Mutating a minibinder against a recombinase family protein

The target is a recombinase family protein from Gammaproteobacteria.

Target sequence: MTQFIYGRTSTTKQNVDQQAKVMMEAYPLAEVRTEKASGKDMERPVLQSLLSEMVEGDSLIVYDLSRLGRNAIGVCTLAEELKQRGITLVIKTLGIDTSTPTGTMVLTTLAAVAQMEREMMLEKQAIGIERAKAEGKFKGKQQSEKTIAACEKAVRLMNENGLGKVDAAKAAGVSRATLYRYLNDVNQKRA

Starting binder sequence: DEDDEPVIIEVLVEIENEDYEFEIVLPVPDRKLVKEAIRLISYILRFFLRQQGYDFRAYFSVRRQ

Structure prediction before any mutation:
């Protein structure tokens, strides 16, 4: 059972030593691995070598999420791999350890953000093609018609039946967050 | 004992006129844990979405299962 601190430098020298020092003081028995980043590339040969060296029961300790990848897709992929391999991921700035219930919440949030990133990339690709063909037709993703109809039902329940927002959302089958956003949008249009 | 209903944090993220929804299930309904969870979700959203240049707004709702 070995703890590994993984660090990644920019091309500037000044800040890596400070983060490494904080990390080594917090985890004095950990082995340190660092690599030098060149530009904005995705090359992480030291991390890849470290991942092939690690076994179940080991811990990977990083300063923050950015050390693991450029975007949520990459970080989520790695975090899920580590969980499946029984390797604990520790993220210093979050005070989180994926072996805990709070760590499970972090993984779920990462997966959601990664899915958002994937969907936004696909949407931009589709929008680019459609703009070349159909001018001005694609104004962005339209709200779900089902969601809009449900929010309208919730508003009717509030106005006609005297329900509070919480009860109206439940009765109409929408989340409270969705209803609050809808109400904010309606109020801003009228202002 | 206090194995009450799980708490569900509903998250709506609005990015450039697109809506994204997801839920976080907290099996232990501790008010401090719910508040910390919302803080962490917000941090992760800002960390990745803002870093990638996306403007977004997040809305949170808490309910019992």

All structures and binding outcomes here are computed predictions, not measurements.

1. For binding to the target, p.Glu21Gln, p.Phe48Asn and p.Val62Met together are predicted to be very harmful. The variant cannot be placed reliably on the target. Phe48, on the binder's helix, originally sits among target Leu65, Ala72, Val75, Leu110 and Val113. A small polar asparagine probably suits this hydrophobic pocket poorly, although the two strand mutations may contribute. The starting binder remains the working design.

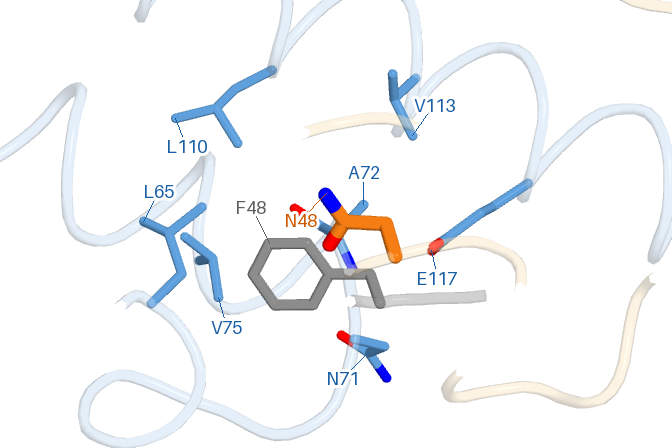
The site of p.Phe48Asn near target Leu65, Val75 and Leu110, with the old side chain gray, the new one orange and target residues blue. Each close-up shows one of several predicted models, with close polar atoms joined by dashes; the text counts only contacts that most of the models share.

2. The binder bearing p.Glu23Asp and p.Leu40Ile is predicted to outperform the working design. Strand residue 23 still only grazes target Thr108, and helix residue 40 still lies against target Ile96 and Met105. Elsewhere, binder Ile24, Leu26 and Glu36 gain contacts with target Thr109, Met105 and Thr102, respectively, suggesting a closer fit. Both mutations are carried forward.

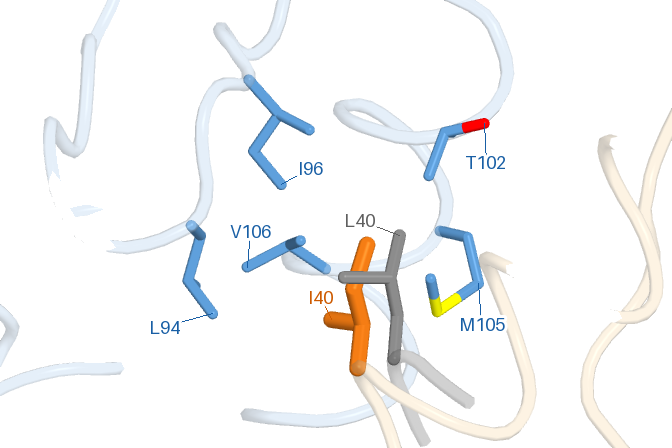
The site of p.Leu40Ile, with target Ile96 and Met105.

3. In this binder, p.Leu26Ile with p.Ile41Leu does not appreciably alter predicted binding. Loop residue 26 still meets target Met105, while helix residue 41 leaves that methionine but keeps target Thr109. These exchanges preserve size and hydrophobicity, which may explain the tolerance. Neither is kept.

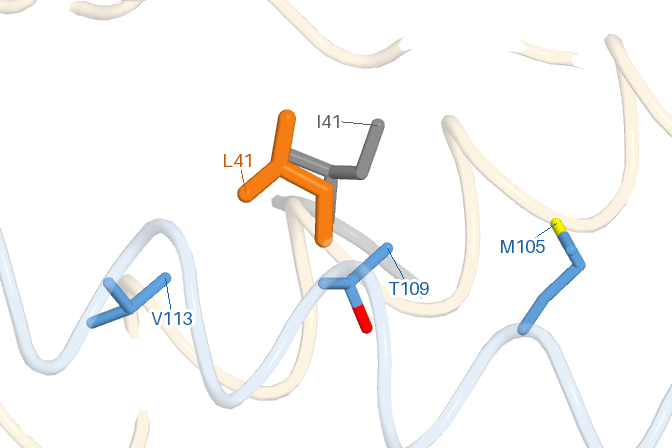
The site of p.Ile41Leu, with target Met105 and Thr109.

4. For predicted binding, p.Glu18Phe with p.Leu33Lys is inconsequential. Strand residue 18 no longer holds a negative charge near target Glu123, and its ring rests against that residue and target Met120. Helix residue 33, however, loses target Thr102. A gain and a loss may cancel, and the working design stands.

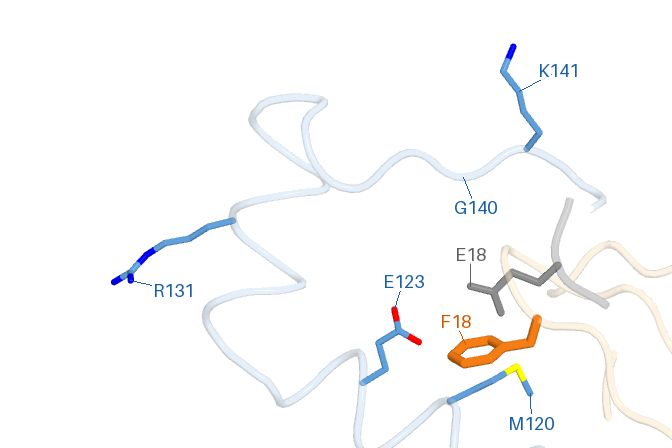
The site of p.Glu18Phe, with target Met120 and Glu123.

5. The binder bearing p.Ile24Val, p.Glu36Arg and p.Phe48Asn is predicted to fall far short of the working design. No dependable complex emerges, so the new contacts are unknown. Asparagine in the target's hydrophobic pocket is again a suspect, but shortening binder Ile24 and reversing the charge beside target Thr102 could also matter. The variant is discarded.

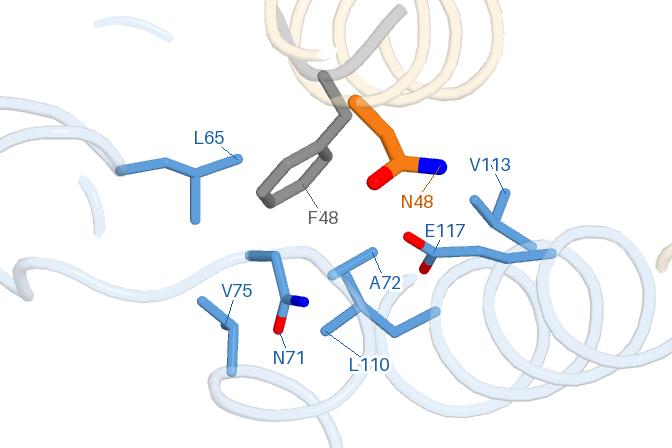
The site of p.Phe48Asn, with target Leu65, Ala72 and Val113.

6. In this binder, p.Phe48Met with p.Ser61Val reduces predicted binding. Methionine stays in the pocket but no longer reaches target Asn71 or Leu110. On the third strand, valine touches target Tyr180 but cannot make serine's hydrogen bond to the backbone of target Ala177. Binder Asp19 also loses its salt bridge to target Arg181. Either mutation could be responsible, and neither is kept.

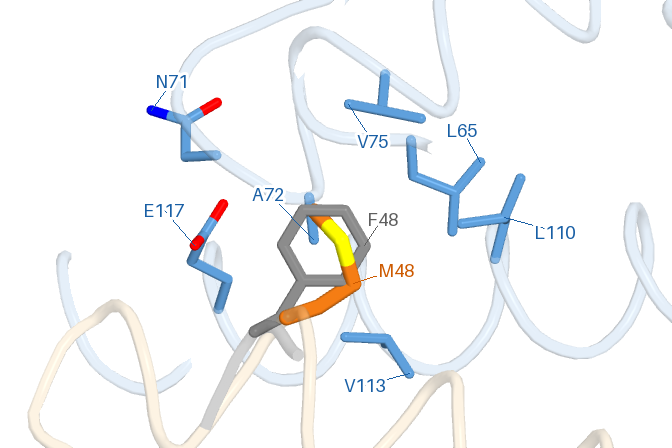
The site of p.Phe48Met, with target Asn71, Val75 and Leu110.

7. For binding to the target, p.Ile41Leu with p.Ser61Val is predicted to be harmful. Binder Leu41 keeps target Thr109, while binder Val61 finds no stable partner. Because Leu41 is tolerated in variant 3, suspicion falls on the valine or on the combination. The working design is unchanged.

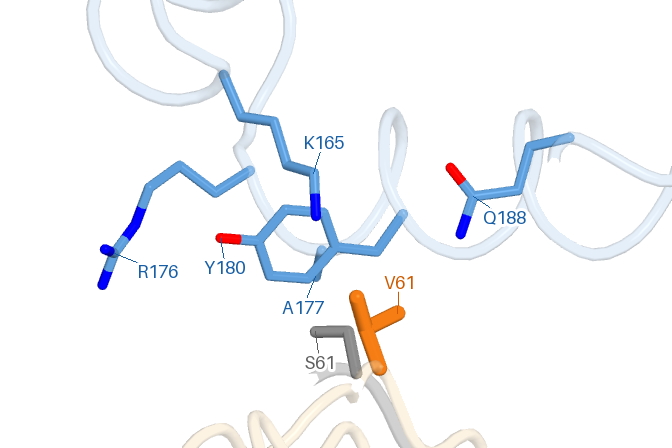
The site of p.Ser61Val, with target Arg176, Ala177 and Tyr180.

8. The binder bearing p.Phe48Leu and p.Ser61Trp is predicted to perform like the working design. Leucine retains target Leu65, Ala72 and Val113 but loses the rest of the pocket, while tryptophan lies against target Ala177 and Tyr180. A smaller hydrophobic residue may suffice in the pocket, or the tryptophan may compensate. Neither is adopted.

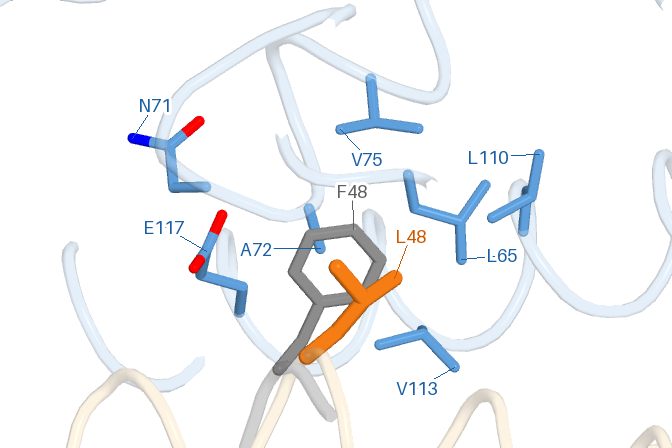
The site of p.Phe48Leu, with target Leu65, Ala72 and Val113.

9. In this binder, p.Asn17Leu with p.Tyr43Arg weakens predicted binding. The loop leucine reaches target Met120, and the helix arginine keeps target Leu94 while hydrogen bonding to the backbone of target Thr93. However, the binder shifts, and its first strand loses contacts with target Met116, Ala177 and Arg181. These losses may outweigh the local gains, and both mutations are dropped.

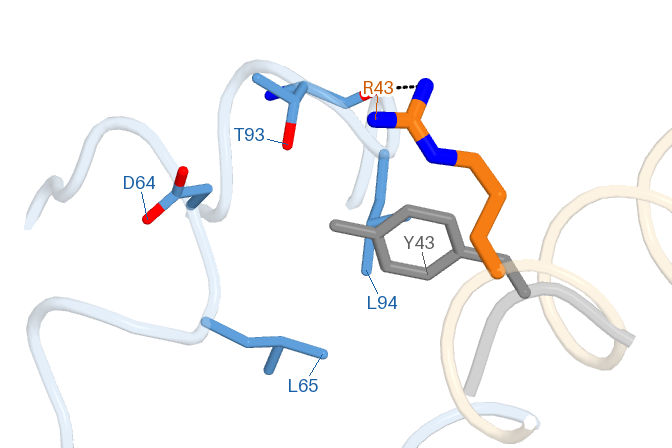
The site of p.Tyr43Arg, with target Thr93 and Leu94.

10. For predicted binding, p.Glu18Tyr with p.Phe48Tyr is harmful. Binder Tyr18 replaces a repulsion with a hydrogen bond to target Glu123, which looks favorable. Binder Tyr48 loses target Val75 and brings a hydroxyl into a largely nonpolar pocket, making it the likelier cause. The variant is set aside.

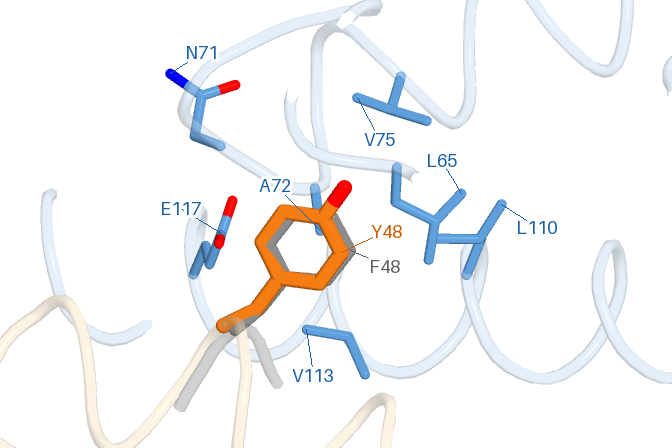
The site of p.Phe48Tyr, with target Leu65, Val75 and Leu110.

11. The binder bearing p.Glu36Thr, p.Ile41Gln and p.Tyr43Asn is predicted to underperform the working design by a wide margin. Along the binder's helix, Thr36 only brushes target Thr102, Gln41 loses target Met105, and Asn43 scarcely reaches target Leu94. Shorter or more polar side chains probably cover this hydrophobic surface poorly. None is retained.

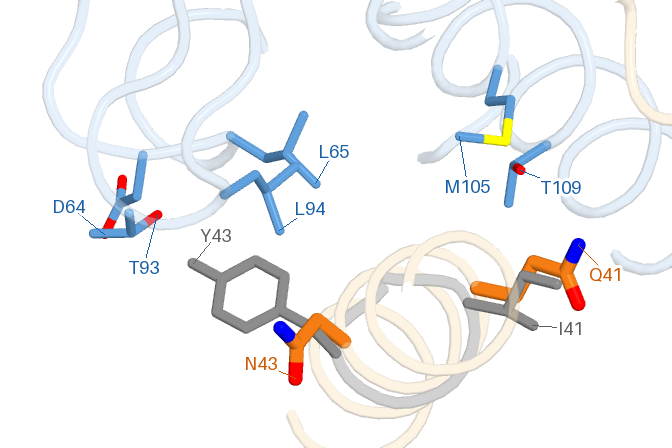
The sites of p.Ile41Gln and p.Tyr43Asn, with target Leu94, Met105 and Thr109.

12. In this binder, p.Leu26Phe with p.Ile44Asn sharply reduces predicted binding. The modelled complex is too uncertain to interpret. Binder Ile44 normally rests on target Val106 and Thr109, where burying an amide would probably be costly, although a ring beside target Met105 might also crowd the loop. Both are rejected.

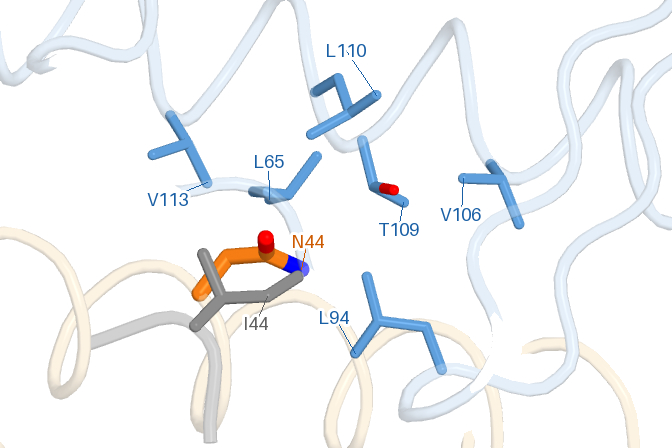
The site of p.Ile44Asn, with target Val106 and Thr109.

13. For binding to the target, p.Ile41Val, p.Phe47Tyr and p.Arg63Ile are predicted to make little difference. Binder Val41 keeps target Thr109, and strand residue 63 has little contact to lose. On the helix, Tyr47 preserves packing against target Leu65 and Ser66 and hydrogen bonds to the latter's backbone. The main packing apparently survives, but the working design stands.

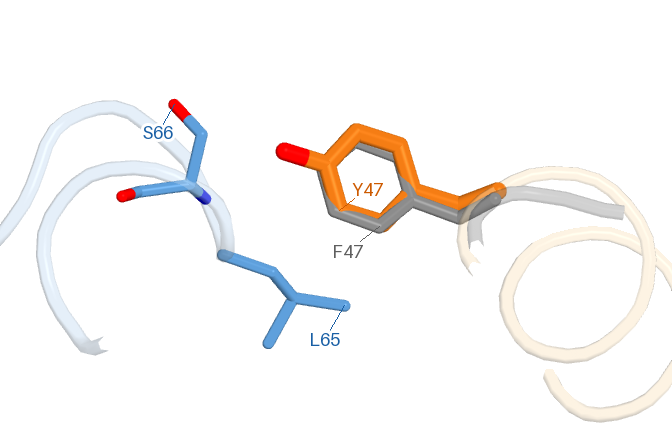
The site of p.Phe47Tyr, with target Leu65 and Ser66.

14. The binder bearing p.Leu12Phe and p.Val28Ala is expected to match the working design. Strand residue 12 trades target Thr178 and Arg181 for Arg176 and Tyr180, seemingly an even exchange. Loop residue 28 has no lasting target contact in either form. Neither mutation is kept.

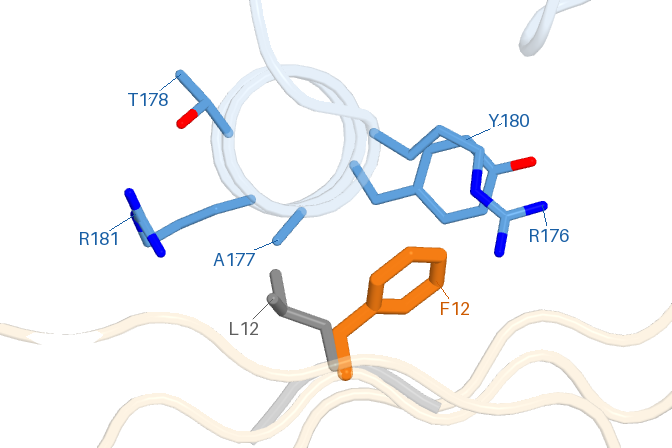
The site of p.Leu12Phe, with target Arg176, Ala177 and Tyr180.

15. In this binder, p.Asn17Trp, p.Ile24Phe and p.Ile44Gln together lower predicted binding. The tryptophan finds no steady partner, and the phenylalanine loses target Met105. Binder Gln44 hydrogen bonds to target Thr109 and the backbone of target Val106 and Leu110, but these bonds may not repay the cost of stripping water from an amide. The variant is discarded.

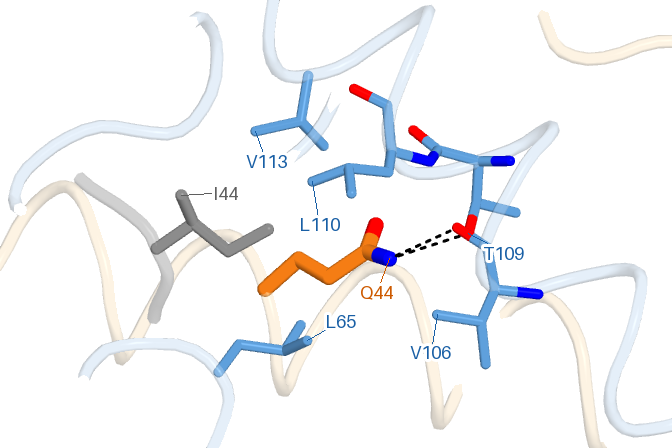
The site of p.Ile44Gln, with target Val106, Thr109 and Leu110.

16. For predicted binding, p.Glu18Arg with p.Glu21Phe is beneficial. Binder Arg18 turns the repulsion from target Glu123 into a salt bridge. On the same strand, Phe21 gives up hydrogen bonds to target Ser175 and Thr178 and lies against target Arg176. Charge pairing and ring packing may both help, though their effects are not separated. Both join the working design.

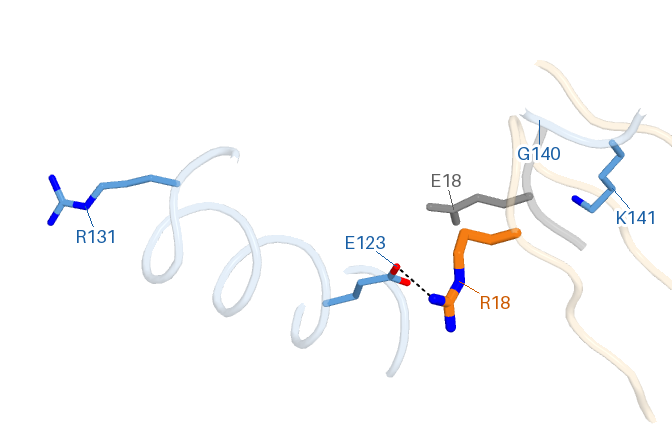
The site of p.Glu18Arg, with target Glu123 and Lys141.

17. The binder bearing p.Phe47Ile, p.Gln52Arg and p.Tyr59Arg is predicted to outperform the working design. On the helix, Arg52 forms a salt bridge with target Glu117 in place of a hydrogen bond. Binder Ile47 keeps target Asp64 and Ser66 but releases Leu65, perhaps making room for binder Tyr43, which now bonds to that leucine's backbone and touches target Ile91. Strand residue 59 loses target Arg181 and Asn184. No single mutation can take the credit, and all three are carried forward.

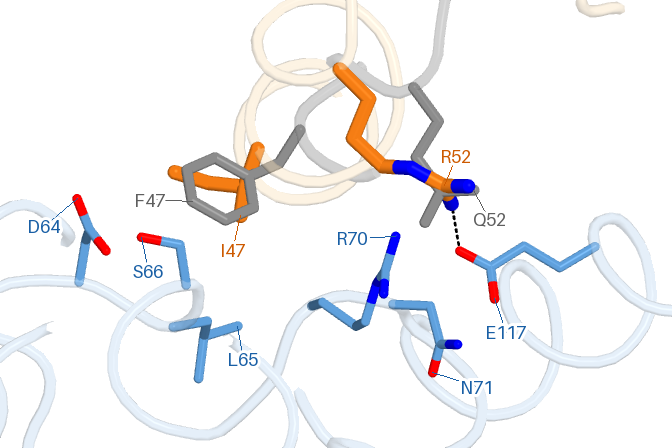
The sites of p.Phe47Ile and p.Gln52Arg, with target Asp64, Ser66 and Glu117.

18. In this binder, p.Val13Trp with p.Leu26Asn greatly reduces predicted binding. On the first strand, tryptophan meets target Met116 as valine does, adding bulk without new partners. Binder Asn26 loses target Met105, and binder Ile24 loses target Thr109. Lost hydrophobic packing, crowding or both could explain the result. Neither is kept.

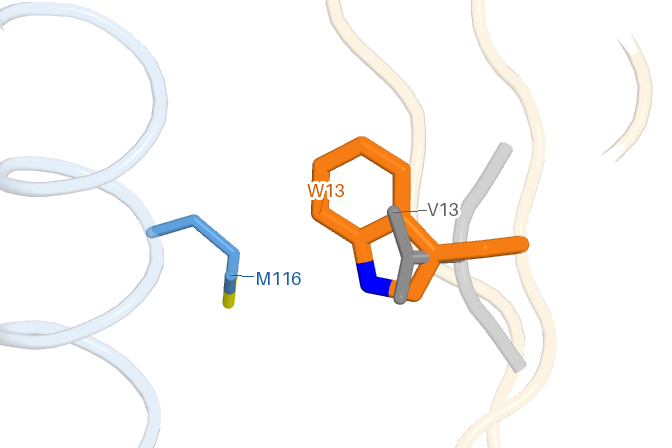
The site of p.Val13Trp, with target Met116.

The best design overall is variant 17, which carries p.Glu18Arg, p.Glu21Phe, p.Glu23Asp, p.Leu40Ile, p.Phe47Ile, p.Gln52Arg and p.Tyr59Arg. Its predicted binding is far better than the starting binder's, and its interface is modelled with confidence.

Final binder sequence: DEDDEPVIIEVLVEIENRDYFFDIVLPVPDRKLVKEAIRIISYILRIFLRQRGYDFRARFSVRRQ

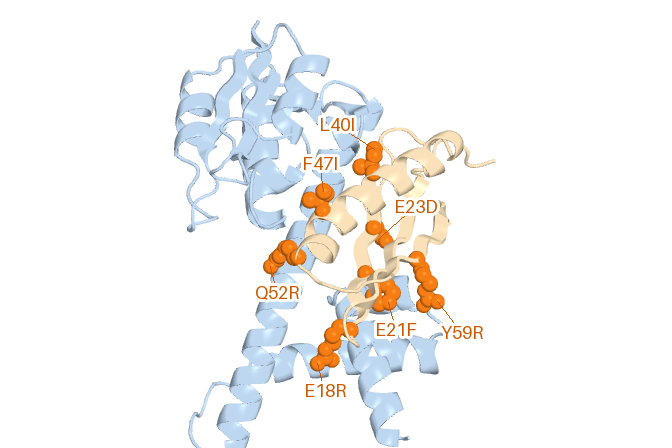
The final complex, with the target pale blue, the binder pale orange and side chains that differ from the start as orange spheres.

The predictions favor a binder helix with a hydrophobic face: Ile40, Ile41 and Ile44 against the target surface around Met105, Val106 and Thr109, Tyr43 beside target Leu94, and Phe48 in the pocket lined by target Leu65, Val75 and Leu110. Binder Leu26 covers target Met105, while binder Val13, Ile15, Tyr20 and Phe22 cover target Met116 and Met120. Around this core, the favored combinations place arginine at binder positions 18 and 52, near target Glu123 and Glu117, although only the Arg52 salt bridge persists in the final model. They also set binder Phe21 and Asp23 against target Arg176.

The predictions tolerate other aliphatic residues at binder position 41. They disfavor variants with asparagine or glutamine in place of the packing residues at 26, 41, 43, 44 or 48, as well as those with arginine at 43, tyrosine at 48 or valine at 61, though each is seen only alongside other mutations. In these models, a new hydrogen bond is no reliable substitute for hydrophobic packing.